# A minibinder against a TfoX N-terminal domain-containing protein

The target is a TfoX N-terminal domain-containing protein from unclassified Chloroflexota, possibly a single domain of it. Its site combines a hydrophobic patch of strands and loops, flanking arginines and a basic, proline-rich tail.

Target sequence: MAEQFRKALAGYPEAQVRVVFGCPCAFIRGNMVTGLFGDEWFIRLSPEQRPGLLKLKGAHPFEPMPGRPMREHVVLPAAIVGSPAKLRAYVEKAIVHGRSLPPRAPKAQRPAP

Starting 94-residue minibinder: GEFDEEEDLELIDDTEDEILELVRDPELREDIRRYFERMRRLLRRLYREGDYERVRRLVEALRELYEEIDSLEAFREDEDIEIFVFFAFRSVFN

Predicted starting complex, target first:
């Protein structure tokens, strides 16, 4: 899956792929837009597009902290991940949404403890 | 030496304090406190058992989380902070 993820994001030079505690994630101007967590591929979608994805069999809110489902991040069904055309379309939706978000920049580096 | 349990516990305390400064939601704050308490219990157990390889990995993940705190400031009150915190915890507990 990690190679599939990097290949899917290679077409979007504005998306920076980082490994976050062992999990590949992609960021646009500091905003996380998609990532892998275990066997799950999650994407961040606009409020207008999230309901449509959530209605699909196998989609669910991303829930990295058990008991706290996230509002903006949705796990792609395995059927979508296994369909190159559908996967590409949803990754594109996440990229488009990410472009609309205000940039986030890190503050000055914190001194070591 | 290279391994100092009290210094590592202090890093856990400092990291927790800085992350809680970014979060106001009482339920999320309590969940974060519970995960950091689990991390303290794990660290104490690893030292007691002499599992210094896992101590090293725990401290590395903790330092990585601490160094990300300035970046996390941009996510103050944003649900994305949960991703960074829990991904760090998963890397330590798994």
């Amino acid at each position: 899956m990690a190679e599939q993820f990097r290949k899917a994001l290679a077409g979007y030079p504005e998306a920076q792929v980082r490994v976050v505690f062992g999990c590949p994630c992609a960021f646009i101007r500091g905003n996380m837009v998609t990532g892998l967590f275990g066997d799950e591929w999650f994407i961040r979608l606009s409020p207008e597009q999230r309901p449509g994805l959530l209605k699909l069999k196998g989609a669910h809110p991303f829930e990295p902290m058990p008991g706290r489902p996230m509002r903006e991040h949705v796990v792609l069904p395995a059927a979508i991940v296994g369909s190159p055309a559908k996967l590409r379309a949803y990754v594109e939706k996440a990229i488009v949404h990410g472009r609309s978000l205000p940039p986030r920049a890190p503050k000055a580096q914190r001194p070591a403890p | 030496g290279e391994f100092d349990e009290e210094e590592d516990l202090e890093l856990i305390d400092d990291t927790e304090d800085e992350i809680l400064e970014l979060v106001r939601d009482p339920e999320l704050r309590e969940d974060i406190r519970r995960y950091f308490e689990r991390m303290r219990r794990l660290l104490r157990r690893l030292y007691r058992e002499g599992d210094y390889e896992r101590v090293r990995r725990l401290v590395e993940a903790l330092r990585e989380l601490y160094e990300e705190i300035d970046s996390l400031e941009a996510f103050r009150e944003d649900e994305d902070i949960e991703i960074f915190v829990f991904f760090a915890f998963r890397s330590v507990f798994n």

All structures and binding effects here are predictions, not measurements. Each variant edits the parent sequence, the best binder so far, and is compared with it. Edited residues are always the binder's.

## The basic rim and tail

Leu28Glu + Ser71Met + Asp78Trp changes a leucine lying against target Met65 and Arg68, a serine grazing target Pro106 and an aspartate paired with target Arg104. Predicted binding is much weaker, with no reliable pose. Losing both nonpolar packing and a salt bridge could explain this.

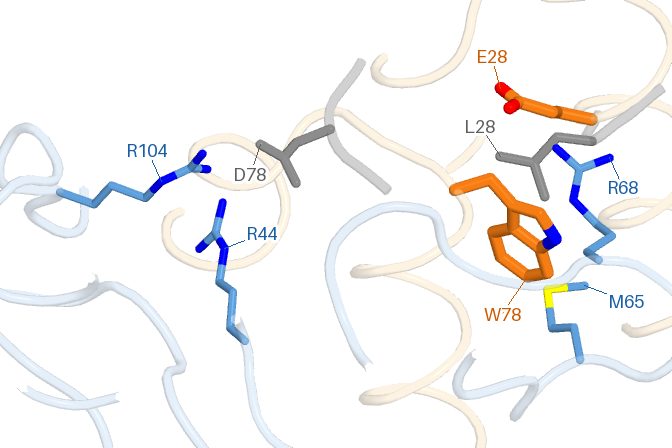
Asp78Trp and Leu28Glu on the parent's pose near target Arg44, Met65, Arg68 and Arg104, with old side chains gray, new ones orange and target residues blue. Only one of the repeated predictions is pictured each time, with dashes for its possible hydrogen bonds; the description keeps to bonds found in a majority of the models.

In Asp70Tyr + Ser71Ile + Glu82Trp, the serine changes along with two acids: Asp70 bonds to the side chain and backbone of target Arg110, and Glu82 contacts target Met65 and Arg68. The modelled interaction gets weaker. Its geometry is uncertain, but neither aromatic can replace a salt bridge.

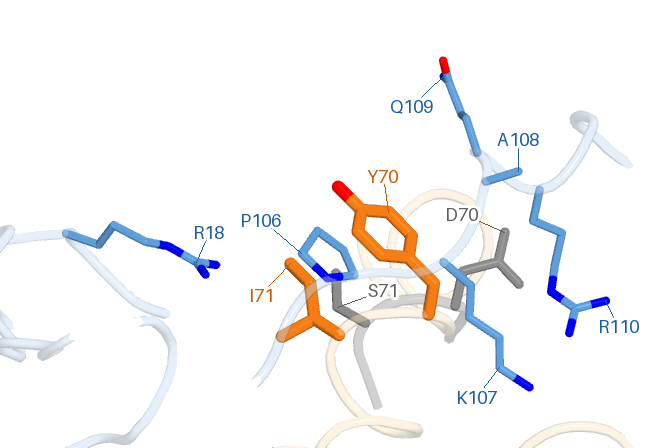
Asp70Tyr and Ser71Ile on the parent's pose beside target Pro106 through Arg110.

Ser71Thr + Asp80Leu pairs a conservative swap with removal of the helix 4 acid that bonds to target Arg44 and His73. A large predicted loss follows, without a dependable pose. Leucine may leave those polar partners unsatisfied, though the threonine could contribute.

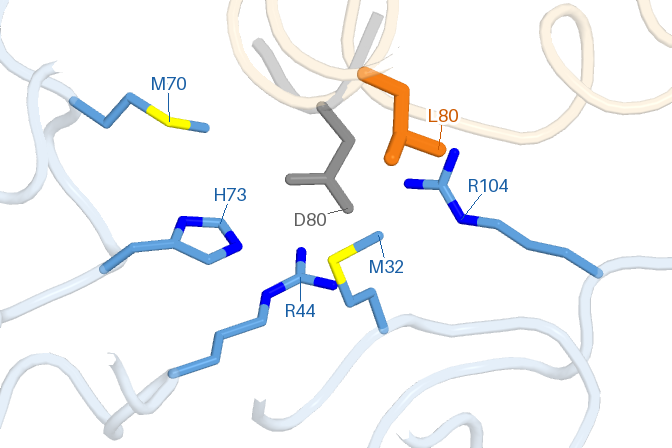
Asp80Leu on the parent's pose near target Arg44, His73 and Arg104.

## The hydrophobic patch and its borders

Glu68Lys + Ile83Glu reverses a charge facing target Arg18 and replaces an isoleucine nestled among target Met32, Phe62, Met70 and His73. Predicted binding is far weaker, and the binder has no convincing placement. Charge repulsion and a buried carboxylate are both plausible causes.

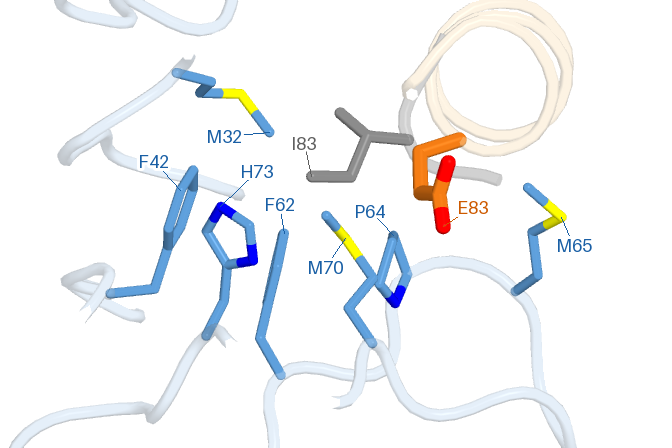
Ile83Glu among target Met32, Phe62, Met70 and His73.

Ile69Asn alters a helix 3 residue resting against target Arg110. This edit alone brings a large predicted loss and leaves the pose unresolved. Asparagine is polar and less suited to helices, so it may disturb both arginine packing and the binder's fold.

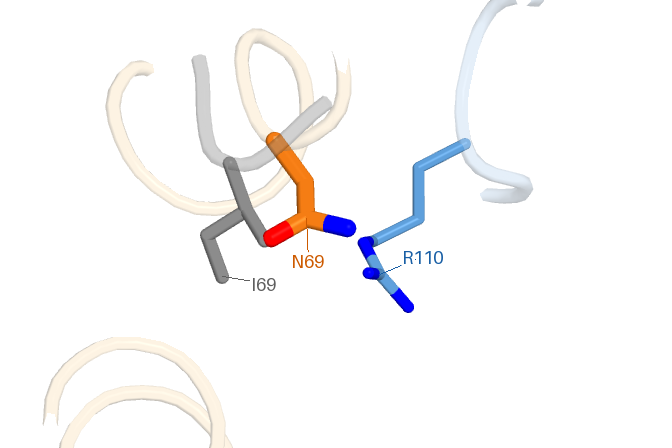
Ile69Asn on the parent's pose beside target Arg110.

Tyr35Gln + Phe84Tyr changes one ring touching target Met65 and another touching target Val20, Phe27 and Met32. The modelled interaction weakens. With no trustworthy pose, the cause could be lost methionine packing or a hydroxyl in nonpolar surroundings.

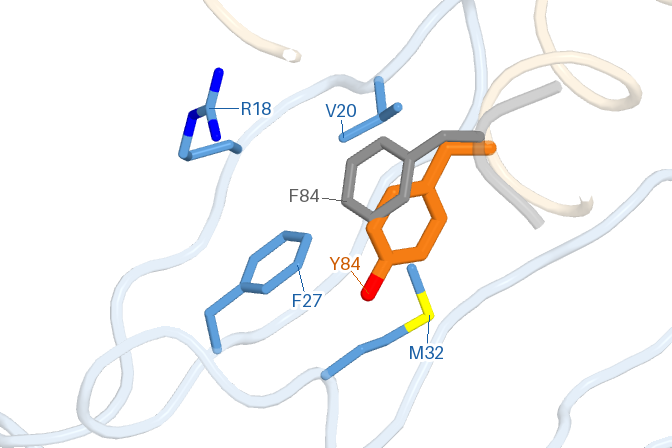
Phe84Tyr near target Arg18, Val20, Phe27 and Met32.

Leu28Gln + Leu65Phe + Phe87Pro alters the leucine by target Met65, another on target Phe21, and a ring enclosed by target Val20, Phe21, Cys23, Phe37, Phe42 and Phe62. Predicted binding is much weaker, with no settled pose. Proline is the likeliest cause, since it would vacate the pocket and disrupt helix 4.

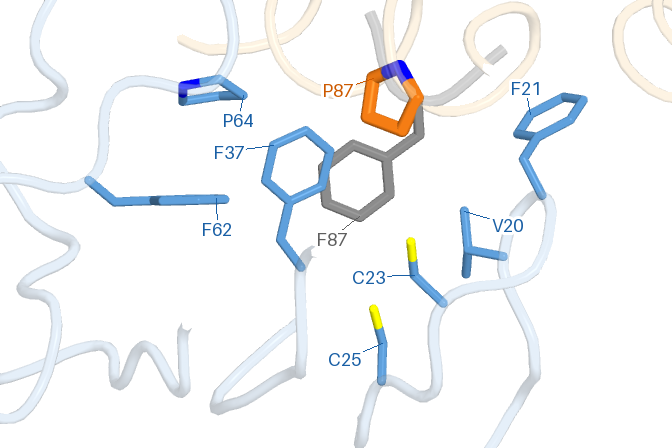
Phe87Pro on the parent's pose among target Val20, Phe21, Phe37 and Phe62.

## The polar perimeter

Leu28Phe + Arg63Ala + Asp80Phe revisits the leucine by target Met65 and the acid paired with target Arg44, and trims an arginine skimming target Pro113. The predicted loss is large and the placement unreliable. As with leucine at 80, a missing salt bridge is a possible reason.

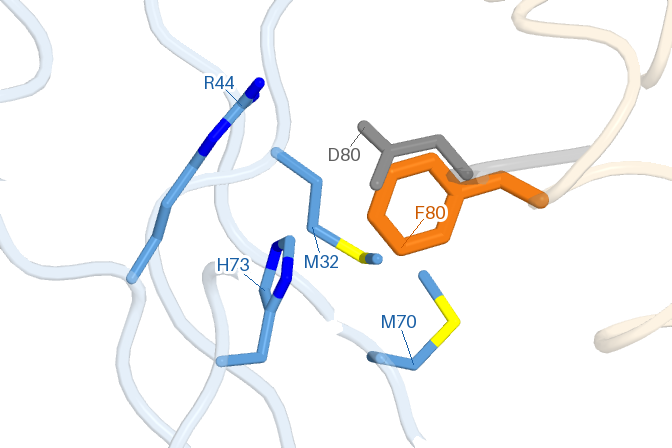
Asp80Phe near target Met32, Arg44, Met70 and His73.

Leu11Glu + Ala74Ser + Glu79Phe affects contacts with target Pro113 and Arg104, plus Glu79's hydrogen bonds to the backbone of target Arg71 and Glu72. Predicted binding is weaker. No clear pose emerges, but a phenyl ring cannot accept backbone hydrogen bonds as a carboxylate can.

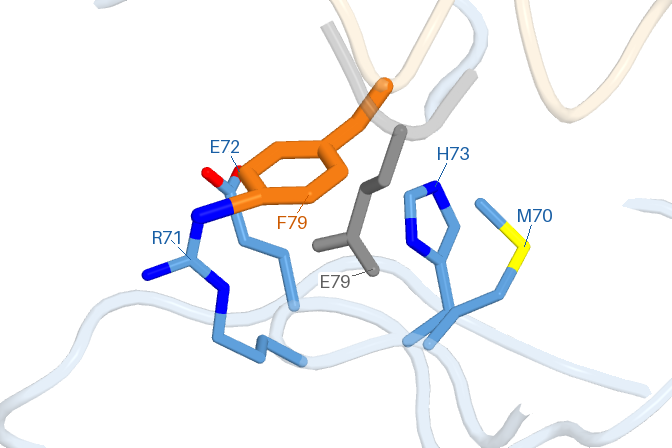
Glu79Phe beside target Met70 through His73.

Ser91Met lengthens a helix 4 residue that only brushes target Phe21. Predicted binding is essentially unchanged, and the edit is not kept. Methionine packs against the ring, but several contacts with the target's tail disappear, perhaps offsetting it.

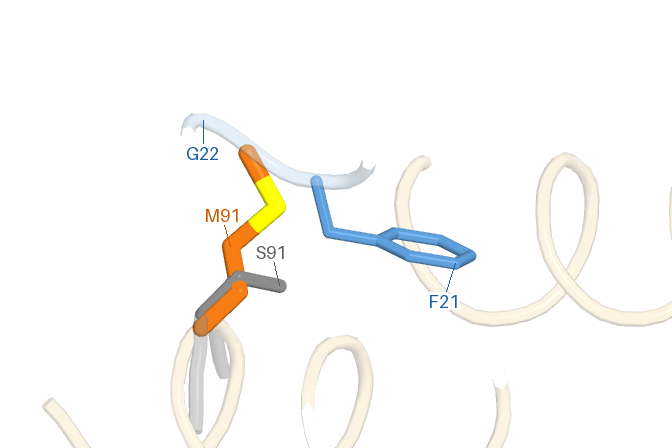
Ser91Met beside target Phe21 and Gly22.

Ser71Ala removes the hydroxyl near target Pro106. The modelled interaction gets weaker. Alanine grazes target Lys107, and neighboring tail contacts are lost. Serine may help shape the end of helix 3, which would fit the other variants here, though its own contacts explain little.

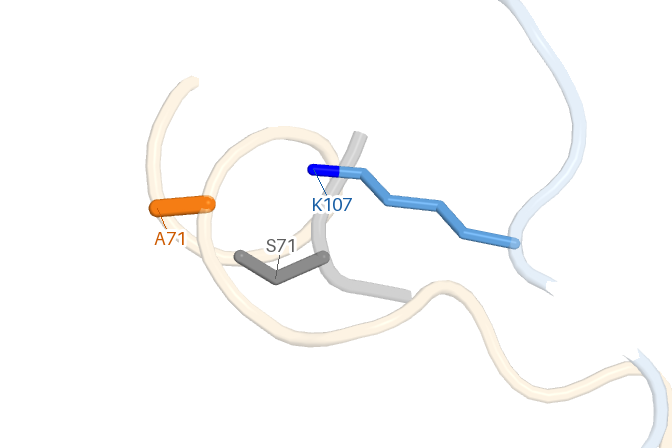
Ser71Ala near target Lys107, with the parent laid onto the variant's pose.

Asp25Trp + Ala61Tyr + Asp78Trp replaces the loop acids paired with target Arg68 and Arg104, and an alanine just reaching target Phe21. The result is a large predicted loss with no credible pose. Trading salt bridges for bulky rings probably suits this basic rim poorly.

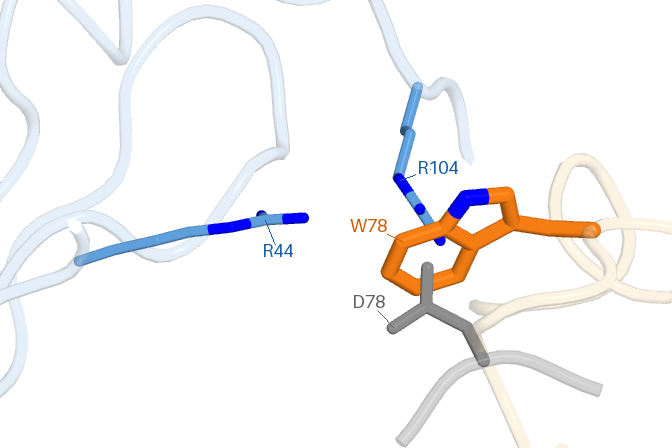
Asp78Trp on the parent's pose near target Arg44 and Arg104.

## Helix 4 and its neighboring loops

Arg90His changes a residue lying against target Phe37. Predicted binding is stronger, and this variant becomes the parent sequence. Histidine keeps that contact, while binder Asp78 gains a salt bridge to target Arg44 and binder Glu79 replaces Asp80 in bonding to target His73. A compact, mostly neutral ring may suit this nonpolar edge of a basic target.

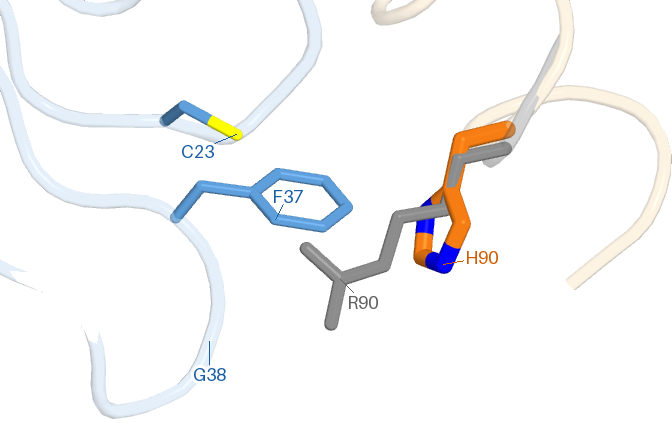
Arg90His near target Cys23, Phe37 and Gly38.

Glu67Lys + Glu79Thr + Ile83Phe alters residues bonded to target Lys107 and the target's Arg71–His73 segment, along with the isoleucine in the hydrophobic patch. The modelled interaction gets much weaker. Lys67 and Thr79 lose those hydrogen bonds, and Phe83 retains only target Met32 and Met70. Threonine seems too short, and the ring may fit poorly.

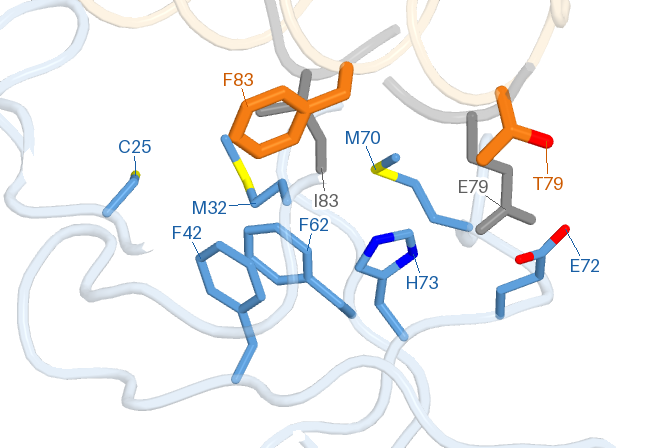
Ile83Phe and Glu79Thr near target Met32, Phe62, Met70 and His73.

Asp78Tyr + Glu82Tyr removes salt bridges to target Arg44, Arg104 and Arg68. This gives a predicted loss. Tyr78 lies against target Arg104, and Tyr82 against target Met65, Arg68 and Met70. As the tryptophan variants also suggest, aromatic packing seems a poor substitute for these charge pairs.

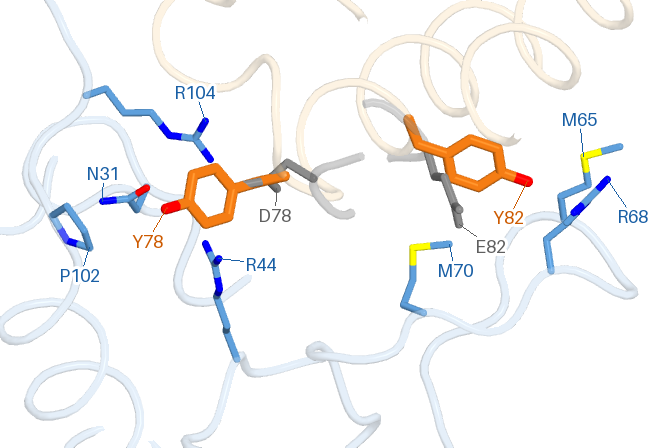
Glu82Tyr and Asp78Tyr near target Arg44, Met65, Arg68 and Arg104.

Ala88Phe + Ser91Arg enlarges two small residues facing target Phe21, the alanine packed against it and the serine barely in reach. The modelled interaction gets stronger, and both edits join the parent sequence. Each new side chain packs on that ring, probably covering it more fully, although their contributions cannot be separated.

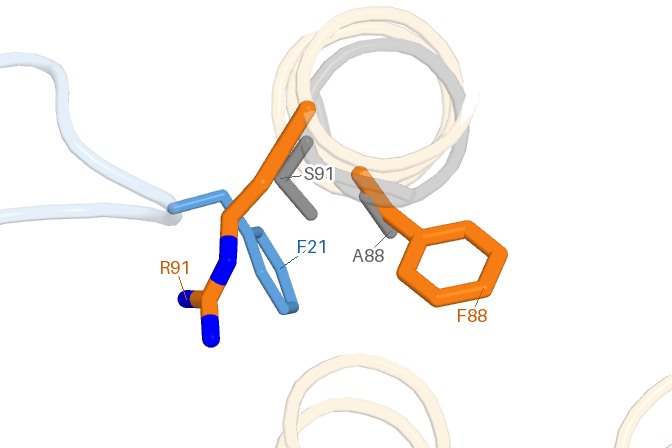
Ala88Phe and Ser91Arg beside target Phe21.

Phe75Tyr + Phe88Tyr adds hydroxyls to a ring contacting target Gly30 and Arg104 and to the ring on target Phe21. Predicted binding is far weaker. Tyr88 keeps its partner, but Tyr75 loses target Gly30, and binder Asp78 loses its salt bridges. A hydroxyl may displace the loop, though which edit matters is unclear.

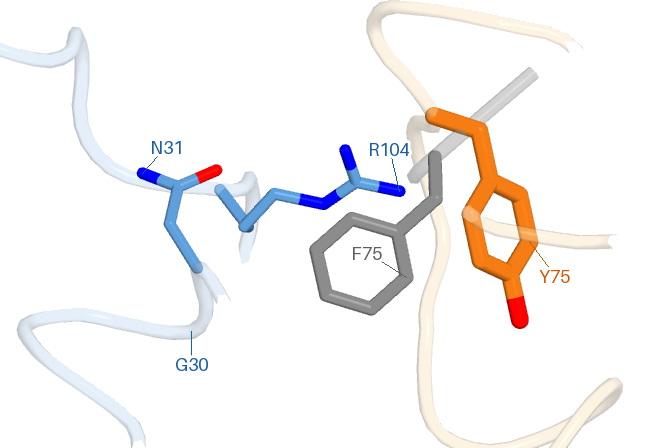
Phe75Tyr near target Gly30, Asn31 and Arg104.

## Helix 2 and the target's methionine loop

Glu27Asp + Asp31Gln + Ile32Leu changes a glutamate grazing target Arg68, an aspartate contacting target Met65 and Arg68, and an isoleucine with no consistent target contact. There is a predicted gain, and all three edits are kept. Asp27 takes over the salt bridge, Gln31 and Leu32 touch the target only lightly, and binder Leu28 and Glu82 regain target Met65. Moving the charge may let helix 2 sit better.

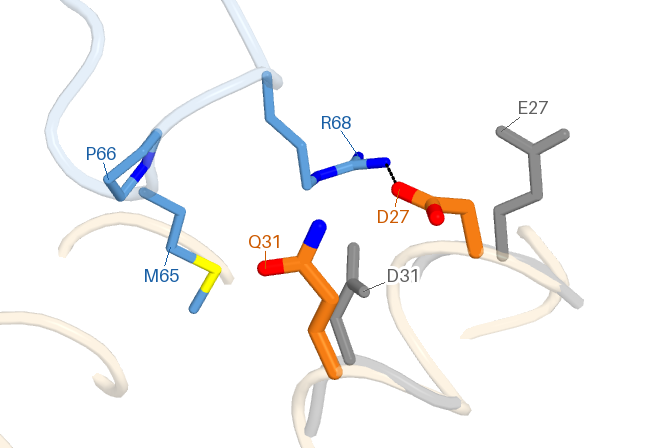
Asp31Gln and Glu27Asp near target Met65, Pro66 and Arg68.

## What the target wants

The best design carries Glu27Asp + Asp31Gln + Ile32Leu + Ala88Phe + Arg90His + Ser91Arg. Its predicted binding is much stronger than the starting design's, with a confidently modelled interface.

Final sequence: GEFDEEEDLELIDDTEDEILELVRDPDLREQLRRYFERMRRLLRRLYREGDYERVRRLVEALRELYEEIDSLEAFREDEDIEIFVFFFFHRVFN

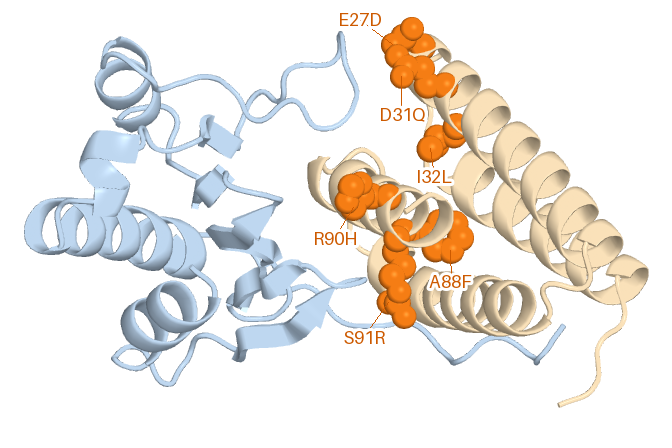
The final complex, with the target pale blue, the binder pale orange and side chains differing from the start as orange spheres.

The predictions favor an intact helix 4 with a nonpolar face: binder Ile83, Phe84, Phe86 and Phe87 on the hydrophobic patch, Phe88 and Arg91 covering target Phe21, and His90 against target Phe37. Binder Leu28 and Tyr35 cover target Met65.

Around that core, they favor acids: binder Asp25, Asp27 and Glu82 for target Arg68, Asp78 and Asp80 for target Arg44, Glu68 for target Arg18, and Asp70 for target Arg110. Binder Glu79 holds the backbone of target Arg71 and Glu72. Single edits support keeping binder Ile69 and Ser71 beside the tail.

The predictions disfavor replacing rim acids with hydrophobic or aromatic residues, putting charge or proline into the core, and adding hydroxyls to the interface phenylalanines. These cautions come from combined edits, so each is less certain for any one position.